Researcher: The target is a DUF924 domain-containing protein from Gammaproteobacteria.

Target sequence: MILLDQFTRNIHRNTPKSFAGDAQALALALQAVDSGADRQLPEVARVFMYLPLEHAEDPAMQQRSVAAFEALLESTTDAELRDYLAGTLDYAHRHQAVIARFCRFPHRNHILGRASTAEEAEYLAQPGSGF

Starting antibody Fv: VH: EVQLVESGGGVVQPGRSLRLSCAASGFDFSKYSLHWVRQAPGRGLEWVAVILPRSTVTHYVDSVKGRFTISRDNSKNTLYLQMNSLRAEDTAVYFCASSDPLRRNALNYWGQGTLVTVSS VL: DIQMTQSPSSLSASVGDRVTITCRASQSISDDLNWYQQKPGKAPNLLIFAASSLQSGVPSRFSGSGSGTEFTLTISSLQPEDFAAYYCLQYINFRGTFGQGTRLEIK

Computed backbone of the complex, before any changes:
Amino acid sequence: MILLDQFTRNIHRNTPKSFAGDAQALALALQAVDSGADRQLPEVARVFMYLPLEHAEDPAMQQRSVAAFEALLESTTDAELRDYLAGTLDYAHRHQAVIARFCRFPHRNHILGRASTAEEAEYLAQPGSGF
Amino acid sequence: EVQLVESGGGVVQPGRSLRLSCAASGFDFSKYSLHWVRQAPGRGLEWVAVILPRSTVTHYVDSVKGRFTISRDNSKNTLYLQMNSLRAEDTAVYFCASSDPLRRNALNYWGQGTLVTVSS
Amino acid sequence: DIQMTQSPSSLSASVGDRVTITCRASQSISDDLNWYQQKPGKAPNLLIFAASSLQSGVPSRFSGSGSGTEFTLTISSLQPEDFAAYYCLQYINFRGTFGQGTRLEIK
């Protein structure tokens, strides 16, 4: 489970292509959540369904992301799966905090041709600033 | 600027209840996870519980599950710990702390602590 | 649950000494390890987060290293104000575990 999540991120990390499908994936995720169709998916599939919300540079989408991962964890009883989902919720909170502070993901600045602010550059020097 | 102030500690008999409060100021309380950490006299630190910003997700150390309830009121910038069925081993100074998701959830702000003594 | 084993439990050292404190995790925690200092009668203070990142305002004589299961806190040249207790903390999946602590006494 964790390997699939890291594999997806690693394949598309640091390229403009890693963001190219975000709008379509985001629309699909919103449609699934708004209709309740996401709740019929297995837990791991729901994690992948919610990633477009987590990756959006939009505070409202970040709020939806955290809420979706919280609901998924709370609805799950298997102990090993709950440990995995707690980790996914932690990452959702970390993403939300970045957007709350910078309104964007600074680790994308280079790939997107955006100049980093001094505060973003300081943040980028931390381990794990790129997730 | 940032302050966390605990209150509600005292001396109680085993089996009784106590409610701790932690009043926060100087930061956007509603955006941070809040924690209780305790320290028995002469002993090390023990993490007790966390509550996430939306108040729906909580976790507890096993020794307090079913007896302690962490809660928060974001409109009052206040964290609570309801401690039921207290035991002698719950005797400790109780600290509240906030965690920073931008710093790997490190506990970066702490209160001064409030003493809870459980004895007959 | 992840167990944190901290050593030594206590030590005495002289001003100017190099001091090393270790923590071991019962399973890998990557670099999600924090170090705290607690002076007598006070709340803990964050020293290091993410195993090696120094918190703002912490003197450069403090450093941290490690990943996976083994971590160290080093004080390169001990000062009188470094007399305190030291704790490591892991906080994975919203469940925290402190090490047992190390009491550092200055001779």

Modeller: However plausible, the structures and binding effects discussed here are computed, not measured.

Researcher: Numbering each chain sequentially, what does heavy P101M do in the first round?

Modeller: It is predicted to diminish binding greatly. Heavy Pro101 rests against target Arg94 and Ala97, and with methionine no reliable pose emerges. Proline's compact, rigid ring may hold CDR-H3 in shape against this helix.

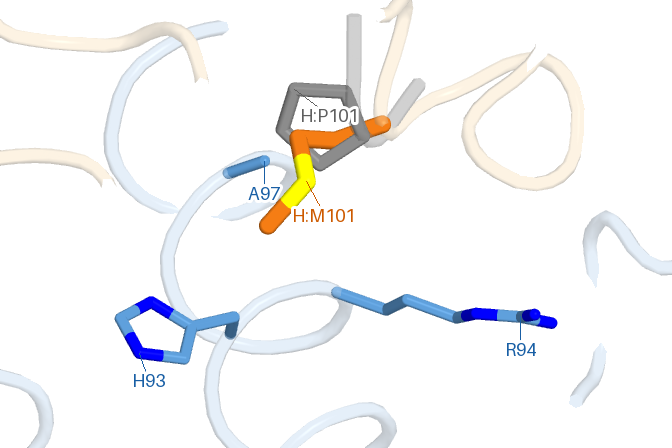
Heavy P101M near target His93, Arg94 and Ala97, with the old side chain gray, the new one orange and target residues blue. Dashes in these pictures mark polar contacts in a single prediction; the discussion ignores those that don't recur across predictions.

Researcher: What about heavy F29L, K31T and T56D with light D31N?

Modeller: Predicted binding diminishes sharply, leaving no dependable pose. Heavy Thr56 hydrogen-bonds to target Glu70 and Glu74, which could repel an aspartate. The other positions make little or no contact, but the substitutions cannot be judged separately.

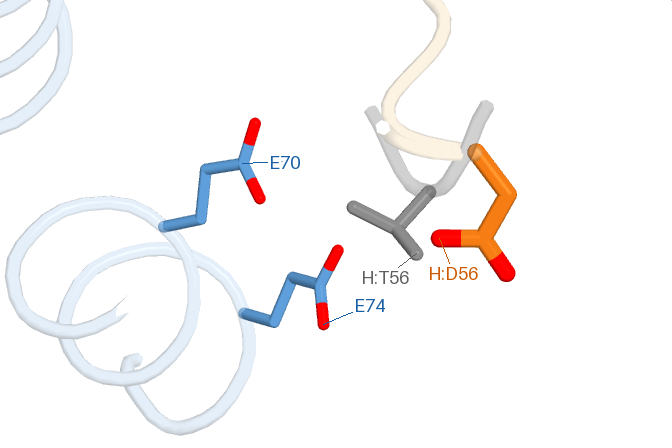
Heavy T56D, overlaid on the parent's pose, beside target Glu70 and Glu74.

Researcher: And heavy R54Q?

Modeller: That is predicted to diminish binding. Heavy Arg54 lies against target Ala67 and forms a salt bridge with Glu70, whereas neutral glutamine keeps no steady contact. Hydrogen bonds from heavy Thr56 to target Glu74 and heavy Leu102 to target Gln126 also go. Positive charge seems useful here.

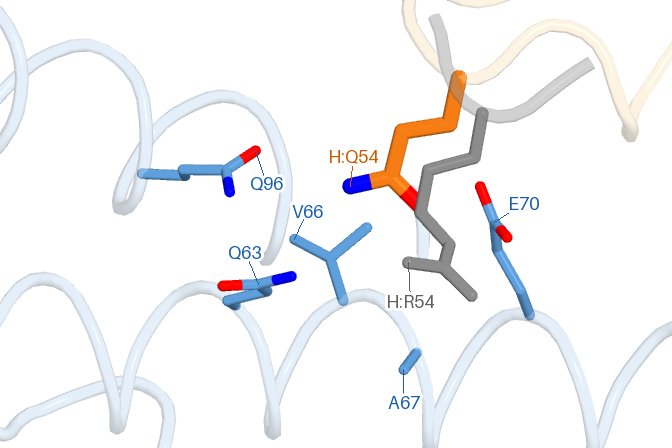
Heavy R54Q near target Val66, Ala67 and Glu70.

Researcher: Suppose heavy R54G, L102D, R104M and N105L come together.

Modeller: They are predicted to diminish binding severely, and placement becomes uncertain. They remove the bridge to target Glu70 and heavy Asn105's hydrogen bond to target Asp90. They also put charge where heavy Leu102 nestles against target Ala97, Val98, Arg101 and Tyr123. Those costs may outweigh any relief from removing heavy Arg104's charge near target Arg94.

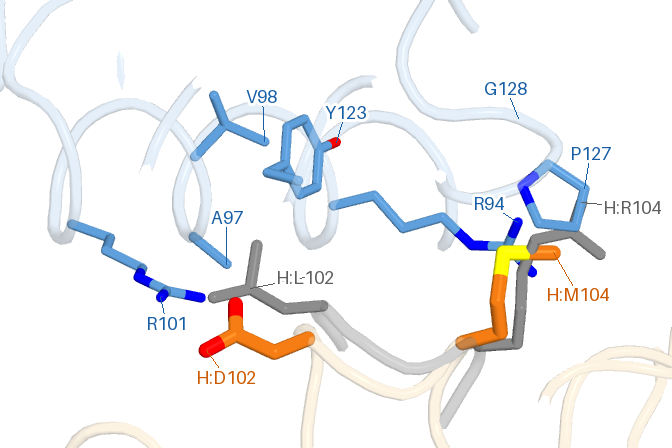
Heavy L102D and R104M, overlaid on the parent's pose, near target Arg94, Ala97, Val98 and Arg101.

Researcher: How do heavy P53G and T56N fare?

Modeller: The pair is predicted to diminish binding greatly, with no trustworthy pose. Heavy Pro53 leans on target His93, and glycine may loosen CDR-H2. Asparagine might also miss threonine's hydrogen bonds to target Glu70 and Glu74.

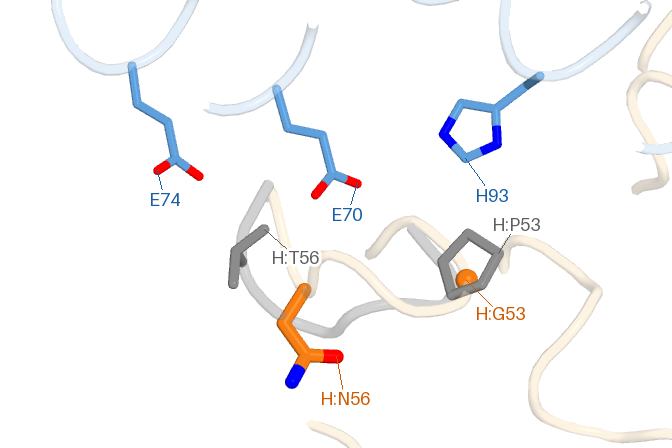
Heavy T56N and P53G, overlaid on the parent's pose, near target Glu70, Glu74 and His93.

Researcher: What happens with light F94L?

Modeller: It is predicted to boost binding and enters the parent sequence. Phenylalanine touches target Ala86, Leu89 and Asp90, while leucine keeps only Ala86 and Asp90. Heavy Thr56 also loses its bond to target Glu74. The smaller hydrophobic side chain may fit more easily, though the contacts don't explain the gain.

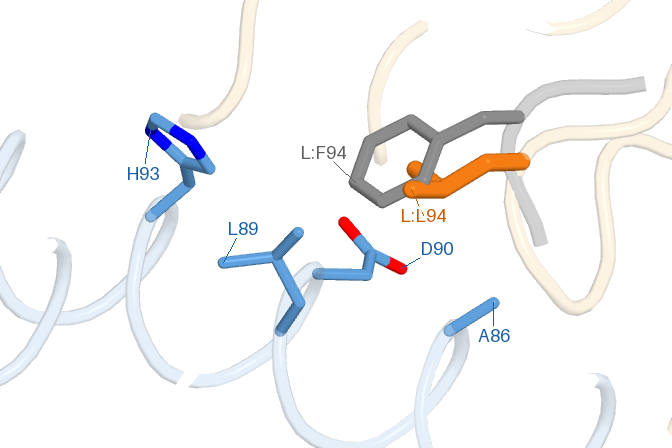
Light F94L near target Ala86, Leu89 and Asp90.

Researcher: On that parent sequence, what of heavy L102R and R104H?

Modeller: Binding is predicted to diminish steeply, and no convincing pose remains. Arginine brings positive charge to leucine's seat beside target Ala97, Val98 and Arg101. With either charge, this seat may be uncomfortable, although neither replacement comes alone.

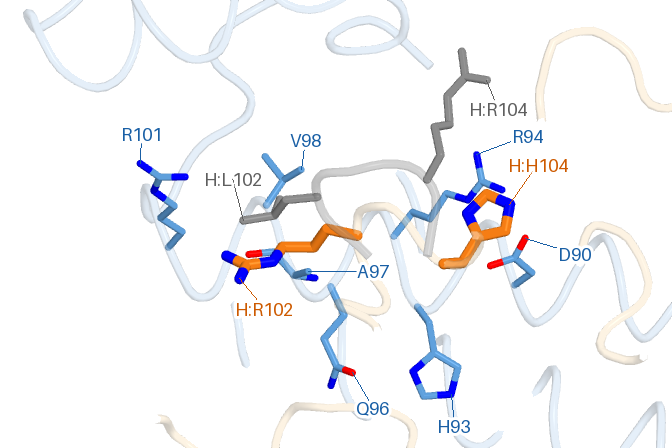
Heavy L102R and R104H, overlaid on the parent's pose, near target Arg94, Ala97, Val98 and Arg101.

Researcher: Next is heavy N105W.

Modeller: It is predicted to diminish binding greatly. Heavy Asn105 hydrogen-bonds to target Asp90, but the tryptophan variant cannot be placed with confidence. Its large ring may lack room in these surroundings.

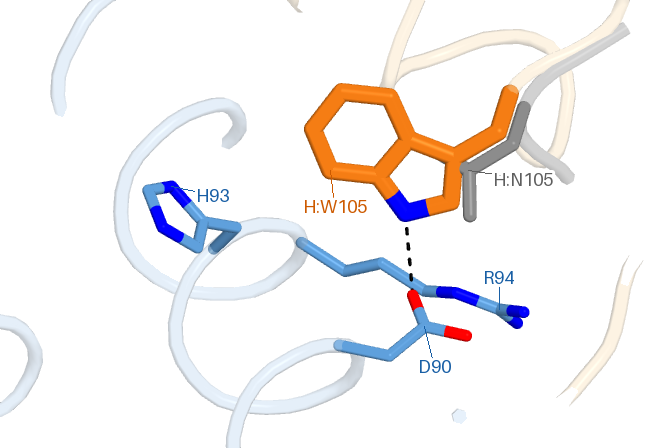
Heavy N105W near target Asp90, His93 and Arg94.

Researcher: And heavy V57W with light S30D?

Modeller: These are predicted to boost binding greatly, and both join the parent sequence. The pose shifts: heavy Val57 touches target Glu70 and Leu89, whereas tryptophan covers Leu73 and Ala86. Heavy Thr56 now rests on target Glu70 and Leu89, giving up its hydrogen bond. Light position 30 has no steady contact either way, so hydrophobic burial by tryptophan is a likely, unisolated explanation.

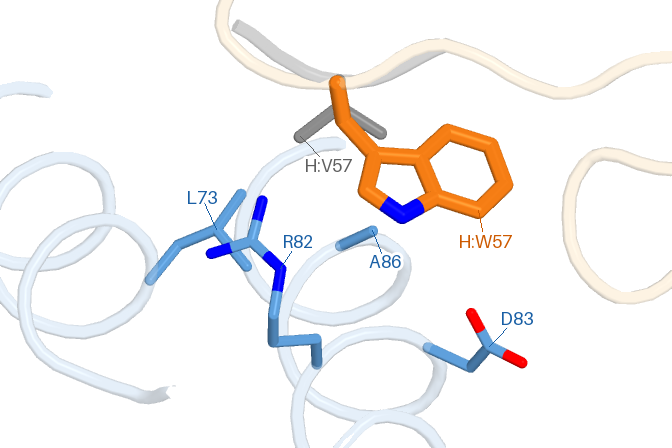
Heavy V57W, with the old binder overlaid on the new pose, near target Leu73 and Ala86.

Researcher: What does heavy N105W do alongside heavy N108D?

Modeller: Together they are predicted to diminish binding sharply. Tryptophan keeps the hydrogen bond to target Asp90 and lies against Asp90 and His93, while heavy position 108 stays out of contact. However, heavy Arg54 loses its bridge to target Glu70, and heavy Thr56 loses its packing, which may outweigh the gains.

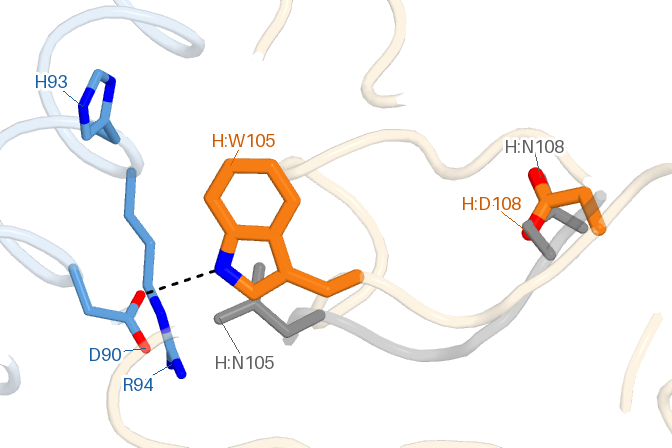
Heavy N105W and N108D, with target Asp90, His93 and Arg94.

Researcher: How about heavy L52G and P53A?

Modeller: Predicted binding is greatly diminished. Heavy Leu52 grazes target Ala86 and Leu89, and heavy Pro53 meets target His93, but neither smaller replacement holds a contact. Heavy Trp57 trades target Ala86 for Leu89 and His93, suggesting that the original pair helps position the loop.

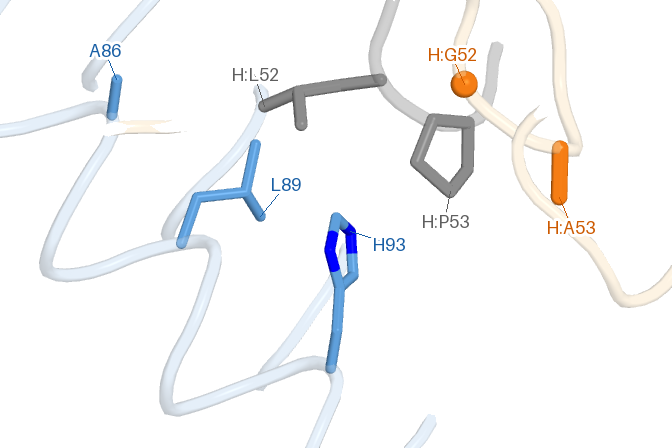
Heavy L52G and P53A near target Ala86, Leu89 and His93.

Researcher: Consider heavy K31T, R104Y and N105W with light F49M.

Modeller: This set is predicted to boost binding and becomes the parent sequence. Heavy Arg104 contacts target Pro127 and Phe131 but sits near the like-charged Arg94; tyrosine lies on Pro127 without that repulsion. Heavy Trp105 keeps the bond to target Asp90 and now presses against Tyr91 and Arg94. Light Met49 meets target Pro127, where phenylalanine meets Gln126, and heavy Thr31 drops lysine's faint contact with target Gln96. Heavy Ser99 and the heavy Arg103 backbone gain hydrogen bonds to target Arg94.

Researcher: Why would tryptophan behave differently now?

Modeller: Perhaps the neighboring tyrosine lets it settle differently, but no substitution here earns individual credit.

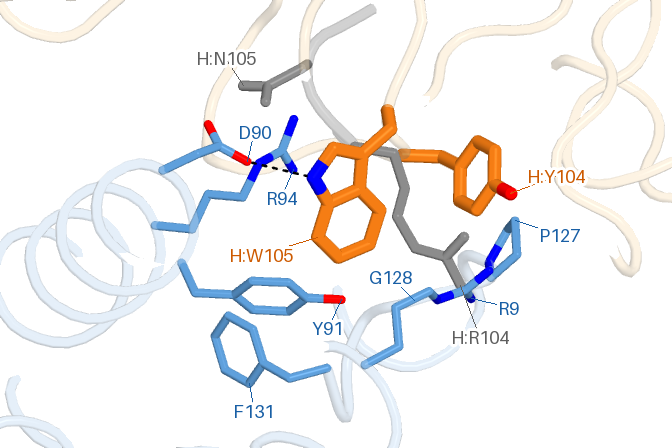
Heavy R104Y and N105W near target Asp90, Tyr91, Arg94 and Pro127.

Researcher: What follows from heavy P101L and light N93Q?

Modeller: They are predicted to diminish binding. Leucine keeps proline's contact with target Arg94 but exchanges Ala97 for His93. Light Gln93 loses asparagine's slight contacts with target Met1, Asp5 and Asp83. As with methionine, losing proline's shape may matter.

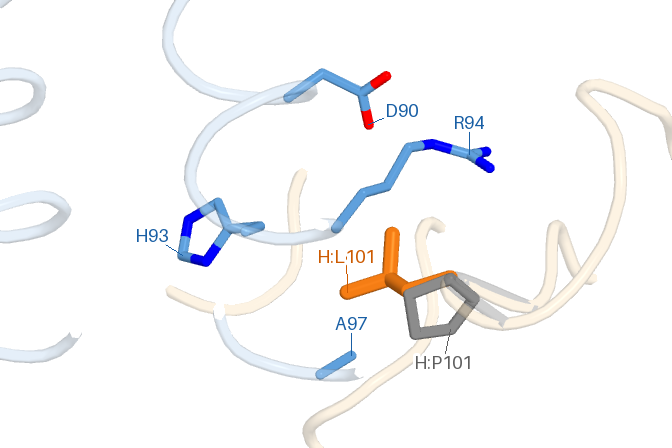
Heavy P101L near target His93, Arg94 and Ala97.

Researcher: And heavy D100L, P101G and R103D with light D31P?

Modeller: That combination is predicted to diminish binding severely. Heavy Gly101 swaps proline's packing for a backbone hydrogen bond to target Arg94, and heavy Asp103 bonds to target Gly128 instead of Arg94. Heavy Leu100 and light Pro31 only brush the target. Heavy Leu102 leaves target Ala97 and Arg101, and heavy Trp105 leaves target Tyr91, so new hydrogen bonds apparently fail to repay lost packing.

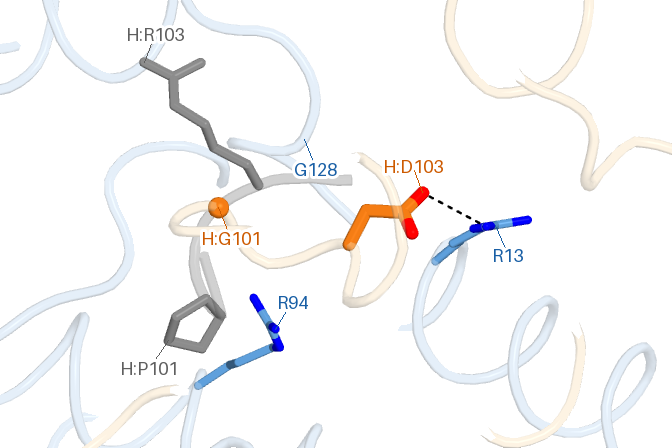
Heavy R103D and P101G, with the old binder overlaid on the new pose, near target Arg94 and Gly128.

Researcher: What about heavy R103Q with light D30H?

Modeller: Predicted binding is essentially unchanged, and the parent sequence stays. Heavy Gln103 retains the bond to target Arg94, understandably, since it uses the backbone. Light Asp30 skims target Arg9, while histidine rests on Gln6 without evident benefit.

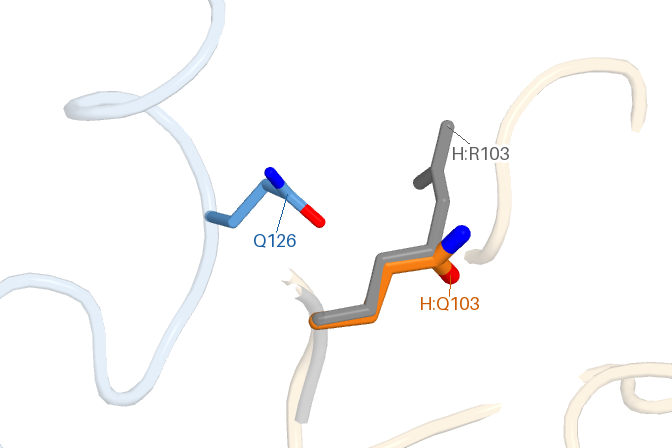
Heavy R103Q near target Gln126.

Researcher: How do heavy P53T, W57G and Y104L with light S53Y fare?

Modeller: They are predicted to diminish binding greatly, leaving no credible pose. The heavy substitutions remove rings that contact target His93, Leu73, Ala86 and Pro127. Tyrosine might also crowd light Ser53's place against target Pro127, but the causes cannot be separated.

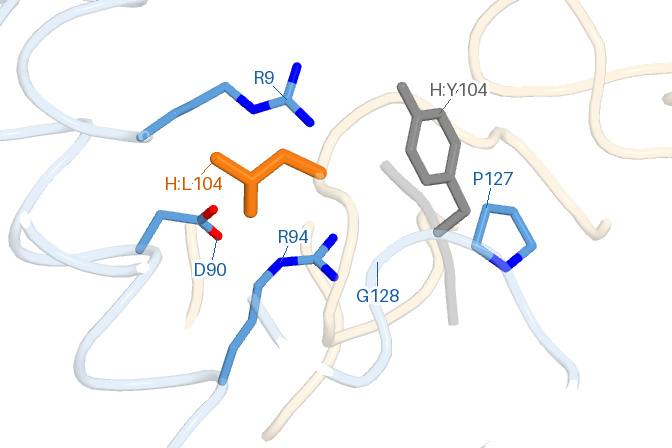
Heavy Y104L, overlaid on the parent's pose, near target Arg94, Pro127 and Gly128.

Researcher: Which design is best overall?

Modeller: It carries heavy K31T, V57W, R104Y and N105W with light S30D, F49M and F94L. Together they are predicted to boost binding greatly over the start, with a confidently modelled interface.

Final sequence: VH: EVQLVESGGGVVQPGRSLRLSCAASGFDFSTYSLHWVRQAPGRGLEWVAVILPRSTWTHYVDSVKGRFTISRDNSKNTLYLQMNSLRAEDTAVYFCASSDPLRYWALNYWGQGTLVTVSS VL: DIQMTQSPSSLSASVGDRVTITCRASQSIDDDLNWYQQKPGKAPNLLIMAASSLQSGVPSRFSGSGSGTEFTLTISSLQPEDFAAYYCLQYINLRGTFGQGTRLEIK

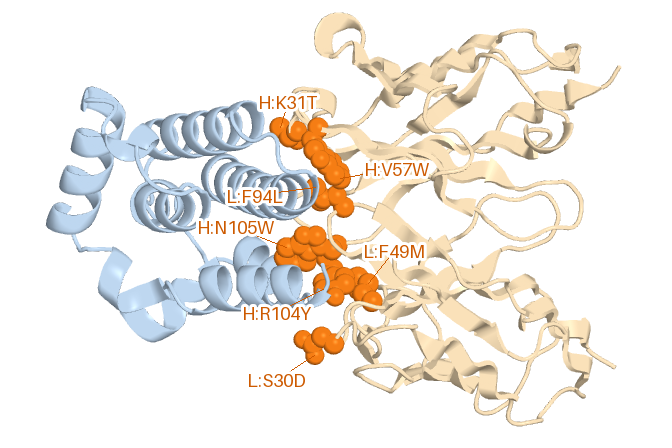
The whole final complex, with the target pale blue, the binder pale orange and side chains that differ from the start as orange spheres.

Researcher: So what does this target want from a binder?

Modeller: The predictions favor close packing along its helices, supported by complementary charges. In CDR-H2, that means Leu52 against target Leu89, rigid Pro53 against target His93, positive Arg54 at target Glu70, and broad Trp57 over target Leu73 and Ala86. In CDR-H3, they favor Pro101 and hydrophobic Leu102 around target Ala97. Aromatic heavy Tyr104 and Trp105 cover target Pro127, Tyr91 and Arg94, though that tryptophan helps only as part of its set. Light position 94 prefers leucine to phenylalanine, while light Asp32 and Arg95 pair with target Arg9 and Asp83.

The predictions argue against neutralizing heavy Arg54 or replacing heavy Pro101. More tentatively, since these changes come in groups, they disfavor shrinking the CDR-H2 contacts, charging heavy position 102 and placing an acid beside target Glu70 and Glu74.